Student: The target is Immunity protein 10 of a polymorphic toxin system from Nesterenkonia; the sequence may be one domain of it.
Target sequence: MEALFSRHYVEWGDYEEVDDEVSRFFVVMGNFDCHGLQYRVEETQDEVAVAVITGTREGVNECTEEAVLGAIDVELENPVGVRDVVDLSQRL
Starting binder, 92 residues: DIVVVFGPVDFDPDDEEEVDIEEVIKELEEMKDYFKNTPFPQLKKYIIFIDYVINVLKNPDDSSKSLSEFLSPKFLKIIKRFFKKIIKKNEQ

Modelled complex:
């Protein structure tokens, strides 16, 4: 697992199912030389709640002000199915 | 459990659908104007990213950047869908 500093939630704007138990979530983030992504997921019968986390990579002292569209593949215990996909960060 | 980090977003190599680049640029400019006129936290990165995409689309030969290699029709559709969903959430 990659270490990230100054971690905070970032809103994901969209997702797509890339496999039965893997969904890809998109965020606008800083450049990948300086920034990374992590996730949290909570699944219930009715919802798949995902929070995307961004932060600064270890050993990086300065980050330019750039933006990219990043993606992170989220492993699920079950396929999304008919469940709602919501932003977990709005509950924290 | 598994953190997956992508560099610039990988495009789907089997996508053969065409997009009207001029129309995409127009839509991106409209969305950028929306973000400029709507105070919202984190908008700076959205505007920076949209400007970057527009610049790449208008100057494809100017780019030695990896992003220009990933601006497939499918990736452009993902970008449009992402920002349309963000705007829809903010208009509530």
């Amino acid at each position: 697992m990659e270490a990230l500093f100054s971690r905070h939630y970032v809103e994901w704007g969209d997702y797509e199912e890339v496999d039965d138990e893997v969904s890809r979530f998109f965020v606008v983030m800083g450049n990948f030389d300086c920034h990374g992504l992590q996730y949290r997921v909570e699944e219930t019968q009715d919802e798949v709640a995902v929070a995307v986390i961004t932060g600064t990579r270890e050993g990086v002292n300065e980050c330019t002000e750039e933006a990219v569209l990043g993606a992170i593949d989220v492993e699920l215990e079950n396929p999304v199915g008919v469940r709602d996909v919501v932003d977990l960060s709005q509950r924290l | 459990d598994i953190v997956v980090v992508f560099g610039p977003v990988d495009f789907d190599p089997d996508d053969e659908e065409e997009v009207d680049i001029e129309e995409v640029i127009k839509e991106l400019e409209e969305m950028k104007d929306y973000f400029k006129n709507t105070p919202f936290p984190q908008l700076k990165k959205y505007i920076i990213f949209i400007d970057y995409v527009i610049n790449v689309l208008k100057n494809p030969d100017d780019s030695s950047k990896s992003l220009s290699e990933f601006l497939s029709p499918k990736f452009l559709k993902i970008i449009k869908r992402f920002f349309k969903k963000i705007i829809k959430k903010n208009e509530q």
Structures and outcomes alike are computed, not measured: each effect on binding is read from a modelled complex and how favorable its interface looks.

Student: Trial 1 combines phenylalanine 40 to alanine, tyrosine 46 to arginine and phenylalanine 83 to threonine. In the binder, Phe40 is in a loop without a steady target contact, while Tyr46 on helix 2 and Phe83 on helix 3 both pack against the target's Val28. What happens?

Tutor: A large predicted loss against the parent sequence, which stays as it is. The model no longer places the binder reliably, so no new contacts can be read. Two aromatic rings leave Val28 at once, which may contribute, but the trial cannot divide the blame among its three mutations.

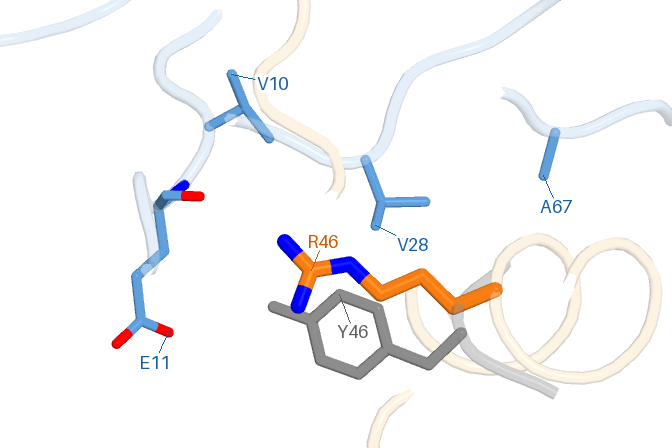
Binder mutation tyrosine 46 to arginine, with the old side chain in gray, the new one in orange and target residues Val10, Glu11, Val28 and Ala67 in blue, laid onto the earlier design's pose. Dashes in these pictures mark polar contacts in a single prediction; a bond that most other predictions lack is treated as absent in the text.

Student: Trial 2 has proline 8 to alanine, phenylalanine 49 to isoleucine and arginine 81 to methionine. Pro8 is a loop residue with no steady contact. Phe49, on helix 2, covers target Ala67, Val68 and Leu69. Arg81, on helix 3, packs on target Asp14 and forms a salt bridge with it.

Tutor: The prediction is again a large loss, and the parent sequence is unchanged. The placement is too uncertain to show what the new side chains touch. Methionine has no charge to pair with Asp14, a likely handicap, though the other two mutations may matter as much.

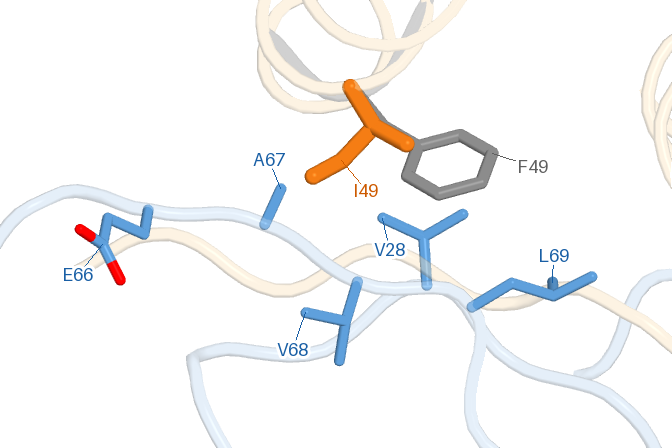
Binder mutation phenylalanine 49 to isoleucine beside target residues Val28, Glu66, Ala67, Val68 and Leu69, laid onto the earlier design's pose.

Student: In trial 3, tyrosine 46 becomes isoleucine, phenylalanine 82 becomes lysine and isoleucine 86 becomes arginine. Tyr46 rests on target Val28. Phe82, on helix 3, reaches target Gly13, Asp14, Phe26, Val27, Val28 and Leu69, and Ile86, one turn along, packs on target Glu11 and Gly13.

Tutor: Compared with the parent sequence, this is a large predicted loss, so none of the three is kept. No dependable contacts emerge from the model. Lysine 82 would put a charge among mostly nonpolar target side chains, a plausible reason, but not one this trial isolates.

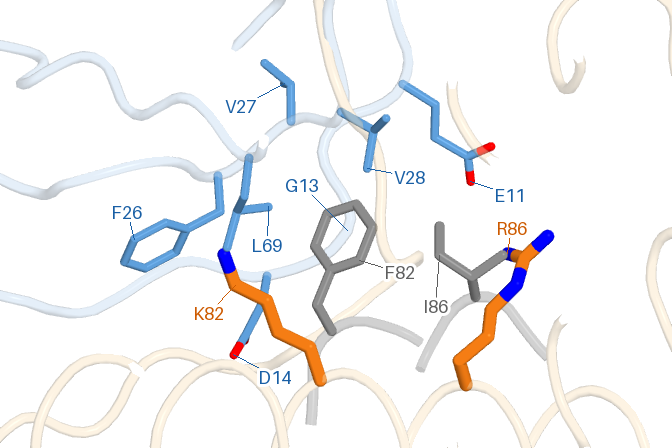
Binder mutations phenylalanine 82 to lysine and isoleucine 86 to arginine near target residues Glu11, Gly13, Asp14, Phe26, Val27, Val28 and Leu69, laid onto the earlier design's pose.

Student: Trial 4 is a single mutation, isoleucine 48 to methionine. Ile48 sits on helix 2 and packs on target Ala67. Both side chains are nonpolar, so does it matter?

Tutor: It does: a plain predicted loss, with isoleucine retained in the parent sequence. Met48 only grazes target Glu65, Glu66 and Ala67. The likely reason is size and shape: the longer, unbranched side chain seems to settle less well on small Ala67.

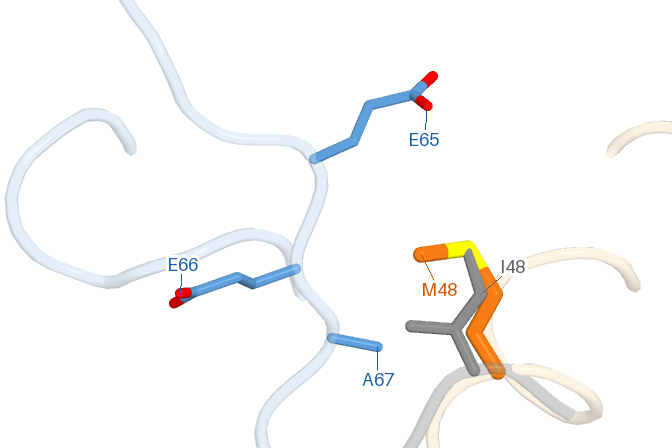
Binder mutation isoleucine 48 to methionine beside target residues Glu65, Glu66 and Ala67.

Student: Trial 5 joins valine 5 to isoleucine, isoleucine 48 to valine and phenylalanine 82 to tyrosine. Val5, in a loop, lightly touches target Ala71. Ile48 packs on Ala67, and Phe82 lies across the patch from Gly13 to Leu69.

Tutor: A plain predicted loss relative to the parent sequence, which carries on unaltered. The new contacts cannot be trusted, because the pose is poorly defined. Tyrosine keeps the ring but adds a polar hydroxyl to a largely nonpolar patch; that may hurt, though the other two mutations could be responsible.

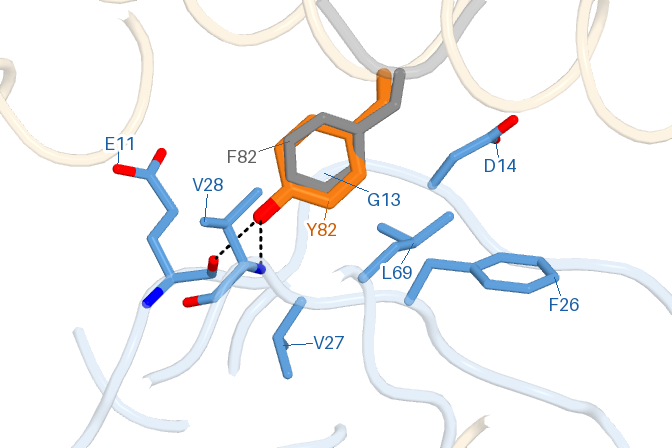
Binder mutation phenylalanine 82 to tyrosine beside target residues Glu11, Gly13, Asp14, Phe26, Val27, Val28 and Leu69.

Student: Trial 6 changes one loop residue, valine 4 to asparagine. Val4 makes only light contact with target Ala71 and Ile72.

Tutor: Here there is a plain predicted gain, and Asn4 enters the parent sequence. Asn4 now packs against target Phe32. A polar side chain may suit this lightly buried loop position better than valine does.

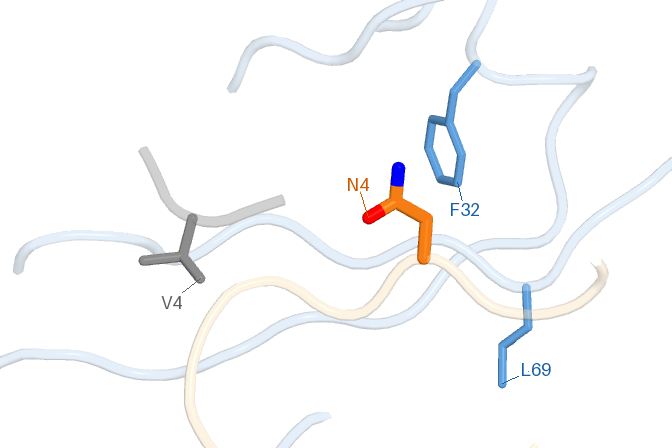
Binder mutation valine 4 to asparagine beside target residues Phe32 and Leu69, with the old binder laid onto the new pose.

Student: Trial 7 takes that new parent sequence and makes phenylalanine 83 to glycine, removing the helix 3 side chain that packs on target Val28.

Tutor: The result is a large predicted loss, so Phe83 stays. The binder's position becomes too uncertain to list contacts. This time the mutation stands alone: glycine has no side chain to cover Val28, which probably explains much of the effect.

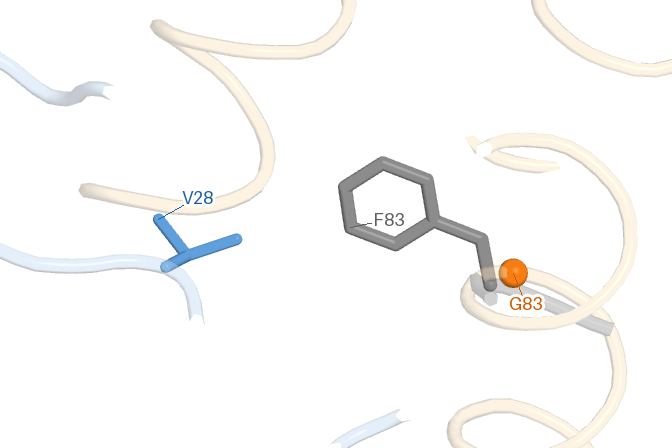
Binder mutation phenylalanine 83 to glycine beside target residue Val28.

Student: Trial 8 brings isoleucine 2 to alanine, glutamine 42 to histidine and phenylalanine 49 to methionine. Ile2 has no steady contact, Gln42 is a loop residue packing on target Val10, and Phe49 covers Ala67, Val68 and Leu69.

Tutor: Against the parent sequence, the model predicts a large loss, and all three mutations are dropped. It gives no trustworthy view of the replacements. Losing the ring at 49 is one possible cause, but this combination cannot test it.

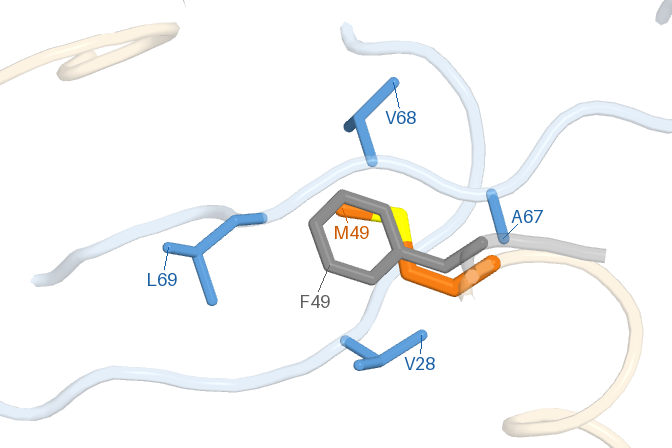
Binder mutation phenylalanine 49 to methionine beside target residues Val28, Ala67, Val68 and Leu69.

Student: Trial 9 returns to position 83 with phenylalanine to valine. The side chain facing target Val28 stays nonpolar. Is that enough?

Tutor: Not by this prediction, which is a large loss; the parent sequence keeps Phe83. Once more the pose is too unsure to read contacts. Valine is smaller and has no ring, so being nonpolar does not appear sufficient here.

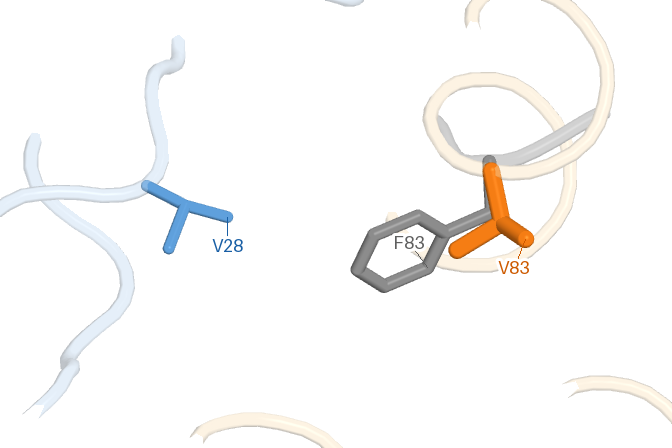
Binder mutation phenylalanine 83 to valine beside target residue Val28.

Student: Trial 10 combines phenylalanine 6 to proline, lysine 85 to arginine and lysine 89 to arginine. Phe6, in a loop, packs on target Ala71. Lys85 packs on and salt-bridges target Asp14, while Lys89, farther along helix 3, lightly touches target Glu11.

Tutor: There is no meaningful predicted change, and the parent sequence is left alone. Pro6 only skims Ala71. Arg85 keeps the salt bridge with Asp14 and adds packing on Gly13 and a hydrogen bond to its backbone; Arg89 packs on and salt-bridges Glu11, with a hydrogen bond to the backbone of Trp12. Elsewhere, Gln42 loses Val10 and Lys45 loses Met29, which may offset those additions.

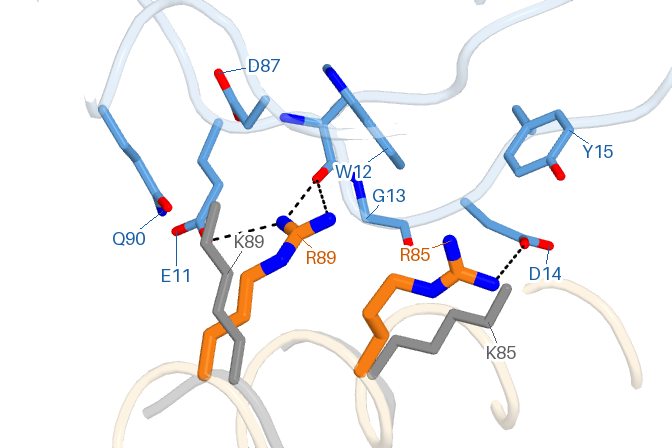
Binder mutations lysine 85 to arginine and lysine 89 to arginine near target residues Glu11, Trp12, Gly13, Asp14, Tyr15, Asp87 and Gln90.

Student: Trial 11 tests phenylalanine 49 to methionine by itself, on the helix 2 residue that packs on target Ala67, Val68 and Leu69.

Tutor: A large predicted loss, even in isolation, so Phe49 remains in the parent sequence. Yet Met49 still packs on all three residues and adds Val28. Nearby, Gln42 drops Val10, and Lys45 shifts from Met29 to Val28. The contacts alone do not explain so large a drop; the missing aromatic ring is a reasonable suspect.

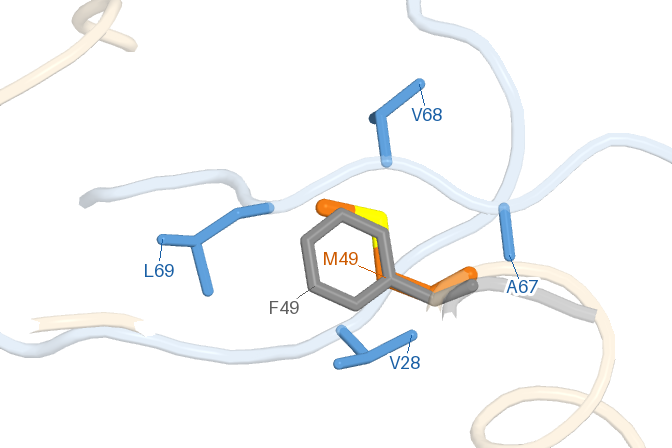
Binder mutation phenylalanine 49 to methionine, tested alone, beside target residues Val28, Ala67, Val68 and Leu69.

Student: Trial 12 is lysine 44 to histidine. Lys44, on helix 2, forms a salt bridge with target Glu65.

Tutor: The prediction shows a plain loss, and lysine stays in the parent sequence. His44 makes a hydrogen bond to Glu65 instead of the salt bridge, and Gln42 no longer packs on Val10. Histidine is usually mostly uncharged at neutral pH, so it probably answers Glu65's negative charge less well.

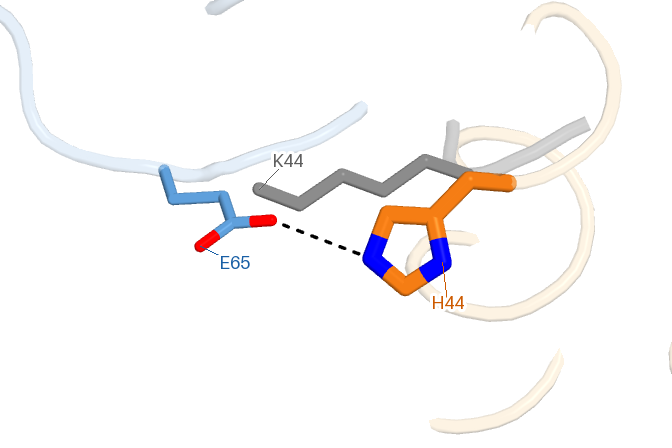
Binder mutation lysine 44 to histidine beside target residue Glu65.

Student: Trial 13 puts together asparagine 4 to glutamine, valine 5 to glycine and lysine 89 to arginine. In the current parent sequence, Asn4 packs on target Phe32, Val5 packs on target Phe26, and Lys89 brushes Glu11.

Tutor: A plain predicted gain: Gln4, Gly5 and Arg89 all join the parent sequence. The loop contacts become slighter, with Gln4 near Met1, Glu2 and Leu37, and Gly5 near Leu37 and Ile72. Arg89 salt-bridges Glu11 and hydrogen-bonds to the backbone of Trp12 and Gly13. That positive charge may help, but arginine 89 brought no gain in trial 10's combination, so the credit stays shared.

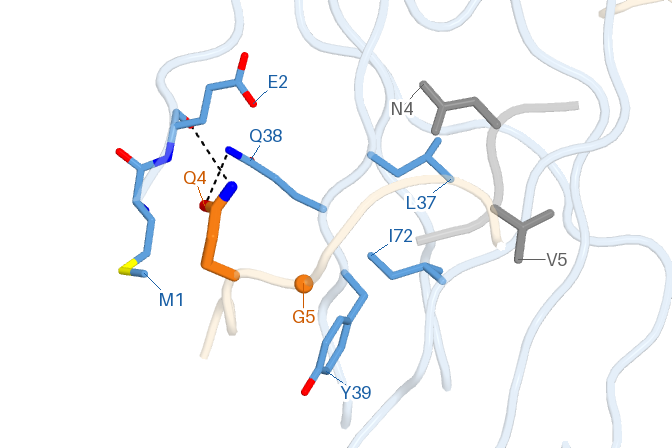
Binder mutations asparagine 4 to glutamine and valine 5 to glycine near target residues Met1, Glu2, Leu37, Gln38, Tyr39 and Ile72, with the old binder laid onto the new pose.

Student: Trial 14 has isoleucine 2 to glutamine, valine 9 to tryptophan and isoleucine 86 to tryptophan. Ile2 now has faint contacts with target Arg7, Gln38, Tyr39, Arg40 and Ile53. Val9, also in a loop, touches Ala71 lightly, and Ile86 packs on Glu11 and Gly13.

Tutor: The outcome is a large predicted loss, and the parent sequence does not change. Gln2 keeps only slight contact with Tyr39 and Arg40, and Trp9 has no steady partner. Trp86 packs on and hydrogen-bonds to Glu11 but gives up Gly13. Tryptophan may be too bulky at 86, though the three mutations cannot be separated.

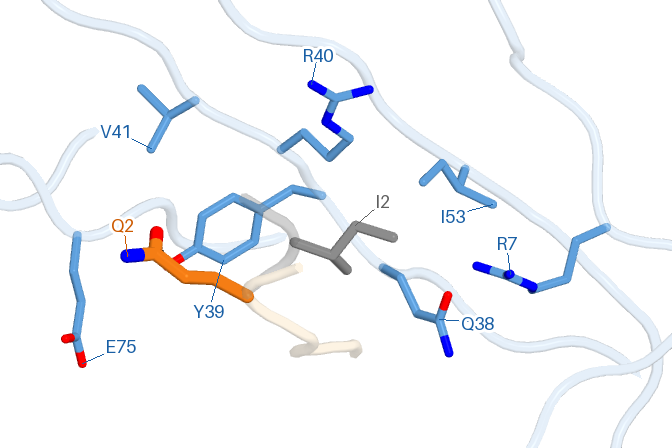
Binder mutation isoleucine 2 to glutamine near target residues Arg7, Gln38, Tyr39, Arg40, Val41, Ile53 and Glu75.

Student: Trial 15 pairs two loop mutations, aspartate 1 to glycine and valine 9 to threonine, with arginine 81 to lysine on helix 3. Asp1 lightly touches target Tyr39, Arg40 and Val41; Val9 grazes Ala71; Arg81 packs on Asp14 and salt-bridges both Asp14 and Glu16.

Tutor: This gives a plain predicted gain, and Gly1, Thr9 and Lys81 are carried forward. Gly1 retains a faint touch on Tyr39, Thr9 has no steady contact, and Lys81 keeps Asp14 but not Glu16. Contacts shrink rather than grow, so they do not explain the gain, and no single mutation earns it.

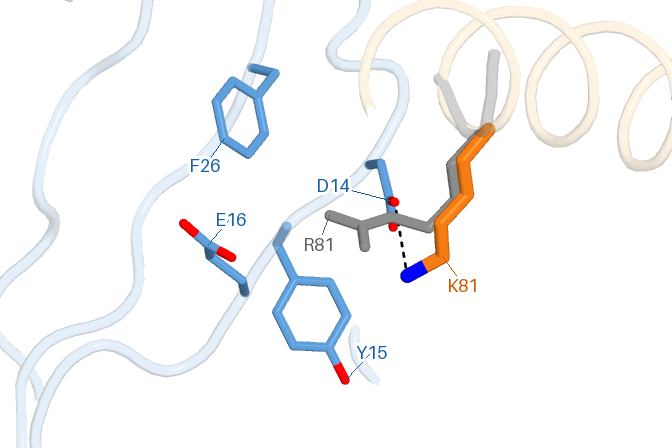
Binder mutation arginine 81 to lysine near target residues Asp14, Tyr15, Glu16 and Phe26.

Student: Trial 16 makes glutamine 4 to asparagine, isoleucine 48 to methionine and lysine 81 to arginine. Gln4 now lightly touches target Ala71 and Asp73, Ile48 packs on Ala67, and Lys81 holds Asp14.

Tutor: Relative to the parent sequence, a large loss is predicted, and none of these is adopted. Asn4 forms a backbone-to-backbone hydrogen bond with Ala71, and Arg81 preserves the Asp14 salt bridge. Met48, however, barely meets Glu65, and the contacts of Gln42 with Val10, Lys44 with Glu65 and Lys45 with Met29 vanish. Methionine 48 also loses when tested alone, so its poorer fit probably contributes.

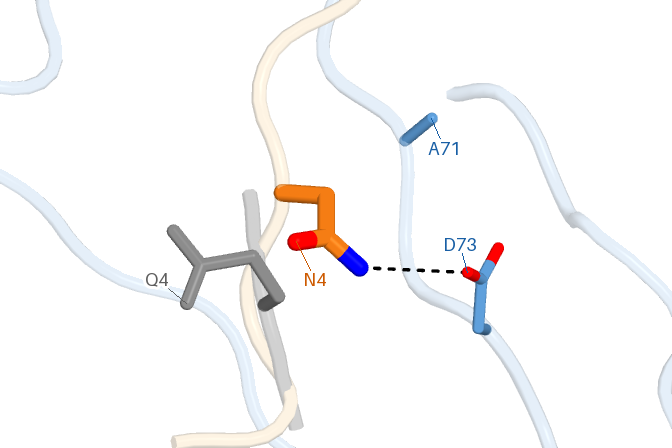
Binder mutation glutamine 4 to asparagine beside target residues Ala71 and Asp73.

Student: Trial 17 combines glutamine 42 to threonine, lysine 81 to histidine and isoleucine 86 to arginine. Gln42 hydrogen-bonds to target His8 and packs on Val10, Lys81 pairs with Asp14, and Ile86 packs on Glu11 and Gly13.

Tutor: Another large predicted loss leaves the parent sequence intact. The model cannot settle the binder well enough to show replacement contacts. Threonine is shorter than glutamine and may not reach His8 and Val10 as well, but the mutations at 81 and 86 are equally open to blame.

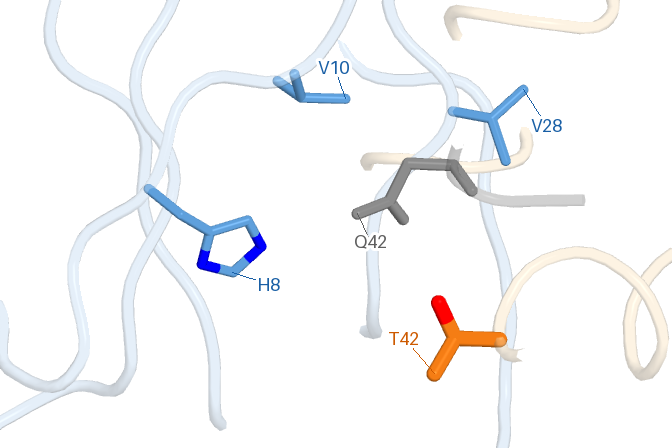
Binder mutation glutamine 42 to threonine near target residues His8, Val10 and Val28, laid onto the earlier design's pose.

Student: Trial 18 has glutamine 4 to leucine, glycine 5 to lysine and lysine 81 to arginine. Gln4 lightly touches Ala71 and Asp73, Gly5 skims Phe32 and Ala71, and Lys81 packs on and salt-bridges Asp14.

Tutor: The model predicts a large loss, so the parent sequence keeps all three of its residues. Leu4 packs on Asp73 and forms a backbone-to-backbone hydrogen bond with Ala71; Lys5 packs on Phe32; Arg81 retains Asp14. Gln42 loses Val10. Nonpolar leucine may be a poor partner for charged Asp73, but the combination leaves that unproven.

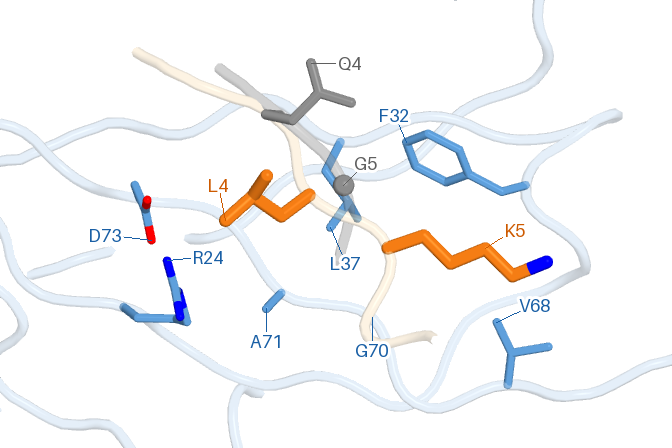
Binder mutations glutamine 4 to leucine and glycine 5 to lysine near target residues Arg24, Phe32, Leu37, Val68, Gly70, Ala71 and Asp73.

Student: Which design finishes best, and how does it differ from the start?

Tutor: The parent sequence set in trial 15. It carries Gly1, Gln4, Gly5, Thr9, Lys81 and Arg89, and has a large predicted gain over the starting binder, with a confidently modelled interface.
Final binder: GIVQGFGPTDFDPDDEEEVDIEEVIKELEEMKDYFKNTPFPQLKKYIIFIDYVINVLKNPDDSSKSLSEFLSPKFLKIIKKFFKKIIKRNEQ

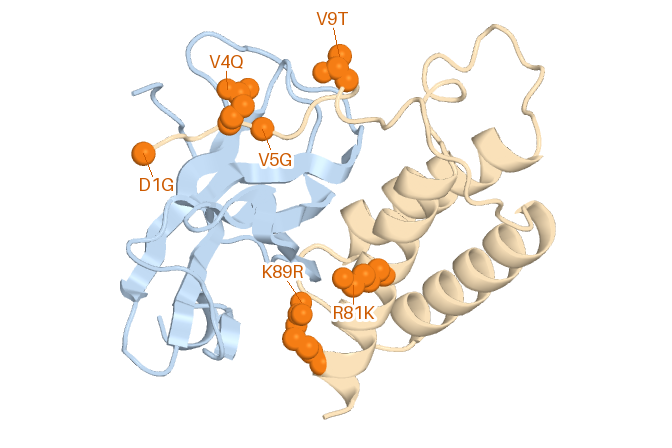
The whole final complex, with the target in pale blue, the binder in pale orange and the side chains that differ from the start as orange spheres.

Student: So what does this target want from a binder?

Tutor: The predictions favor a nonpolar, aromatic-rich center with positive charges around it. Binder Phe83 and Phe49 have the clearest support: single mutations at each bring large predicted losses, even to nonpolar valine or methionine. Keep Phe82 across Phe26, Val28 and Leu69, and Tyr46 on Val28, though their replacements were tried only in combinations. Isoleucine suits position 48 against Ala67; methionine loses there even alone. Isoleucine also looks sensible at 86, where arginine and tryptophan appear only in losing combinations.

Around that center, the target's acidic residues call for positive side chains. Lys44 facing Glu65 is supported by a single mutation. At 81 and 85, lysine or arginine can pair with Asp14, but which is better at 81 remains unresolved. Arg89 can engage Glu11, with its separate benefit unproven. Gln42 is worth keeping for His8 and Val10, again with only combined evidence.

In the loop, asparagine at 4 improves on valine, and glutamine belongs to the best design; leucine there appears only in a losing combination. Glycine at 5 is compatible with a strong prediction. Above all, avoid trimming the aromatic center, placing charge within it, or judging a mutation by contacts alone: Met49 keeps its contacts and still loses badly.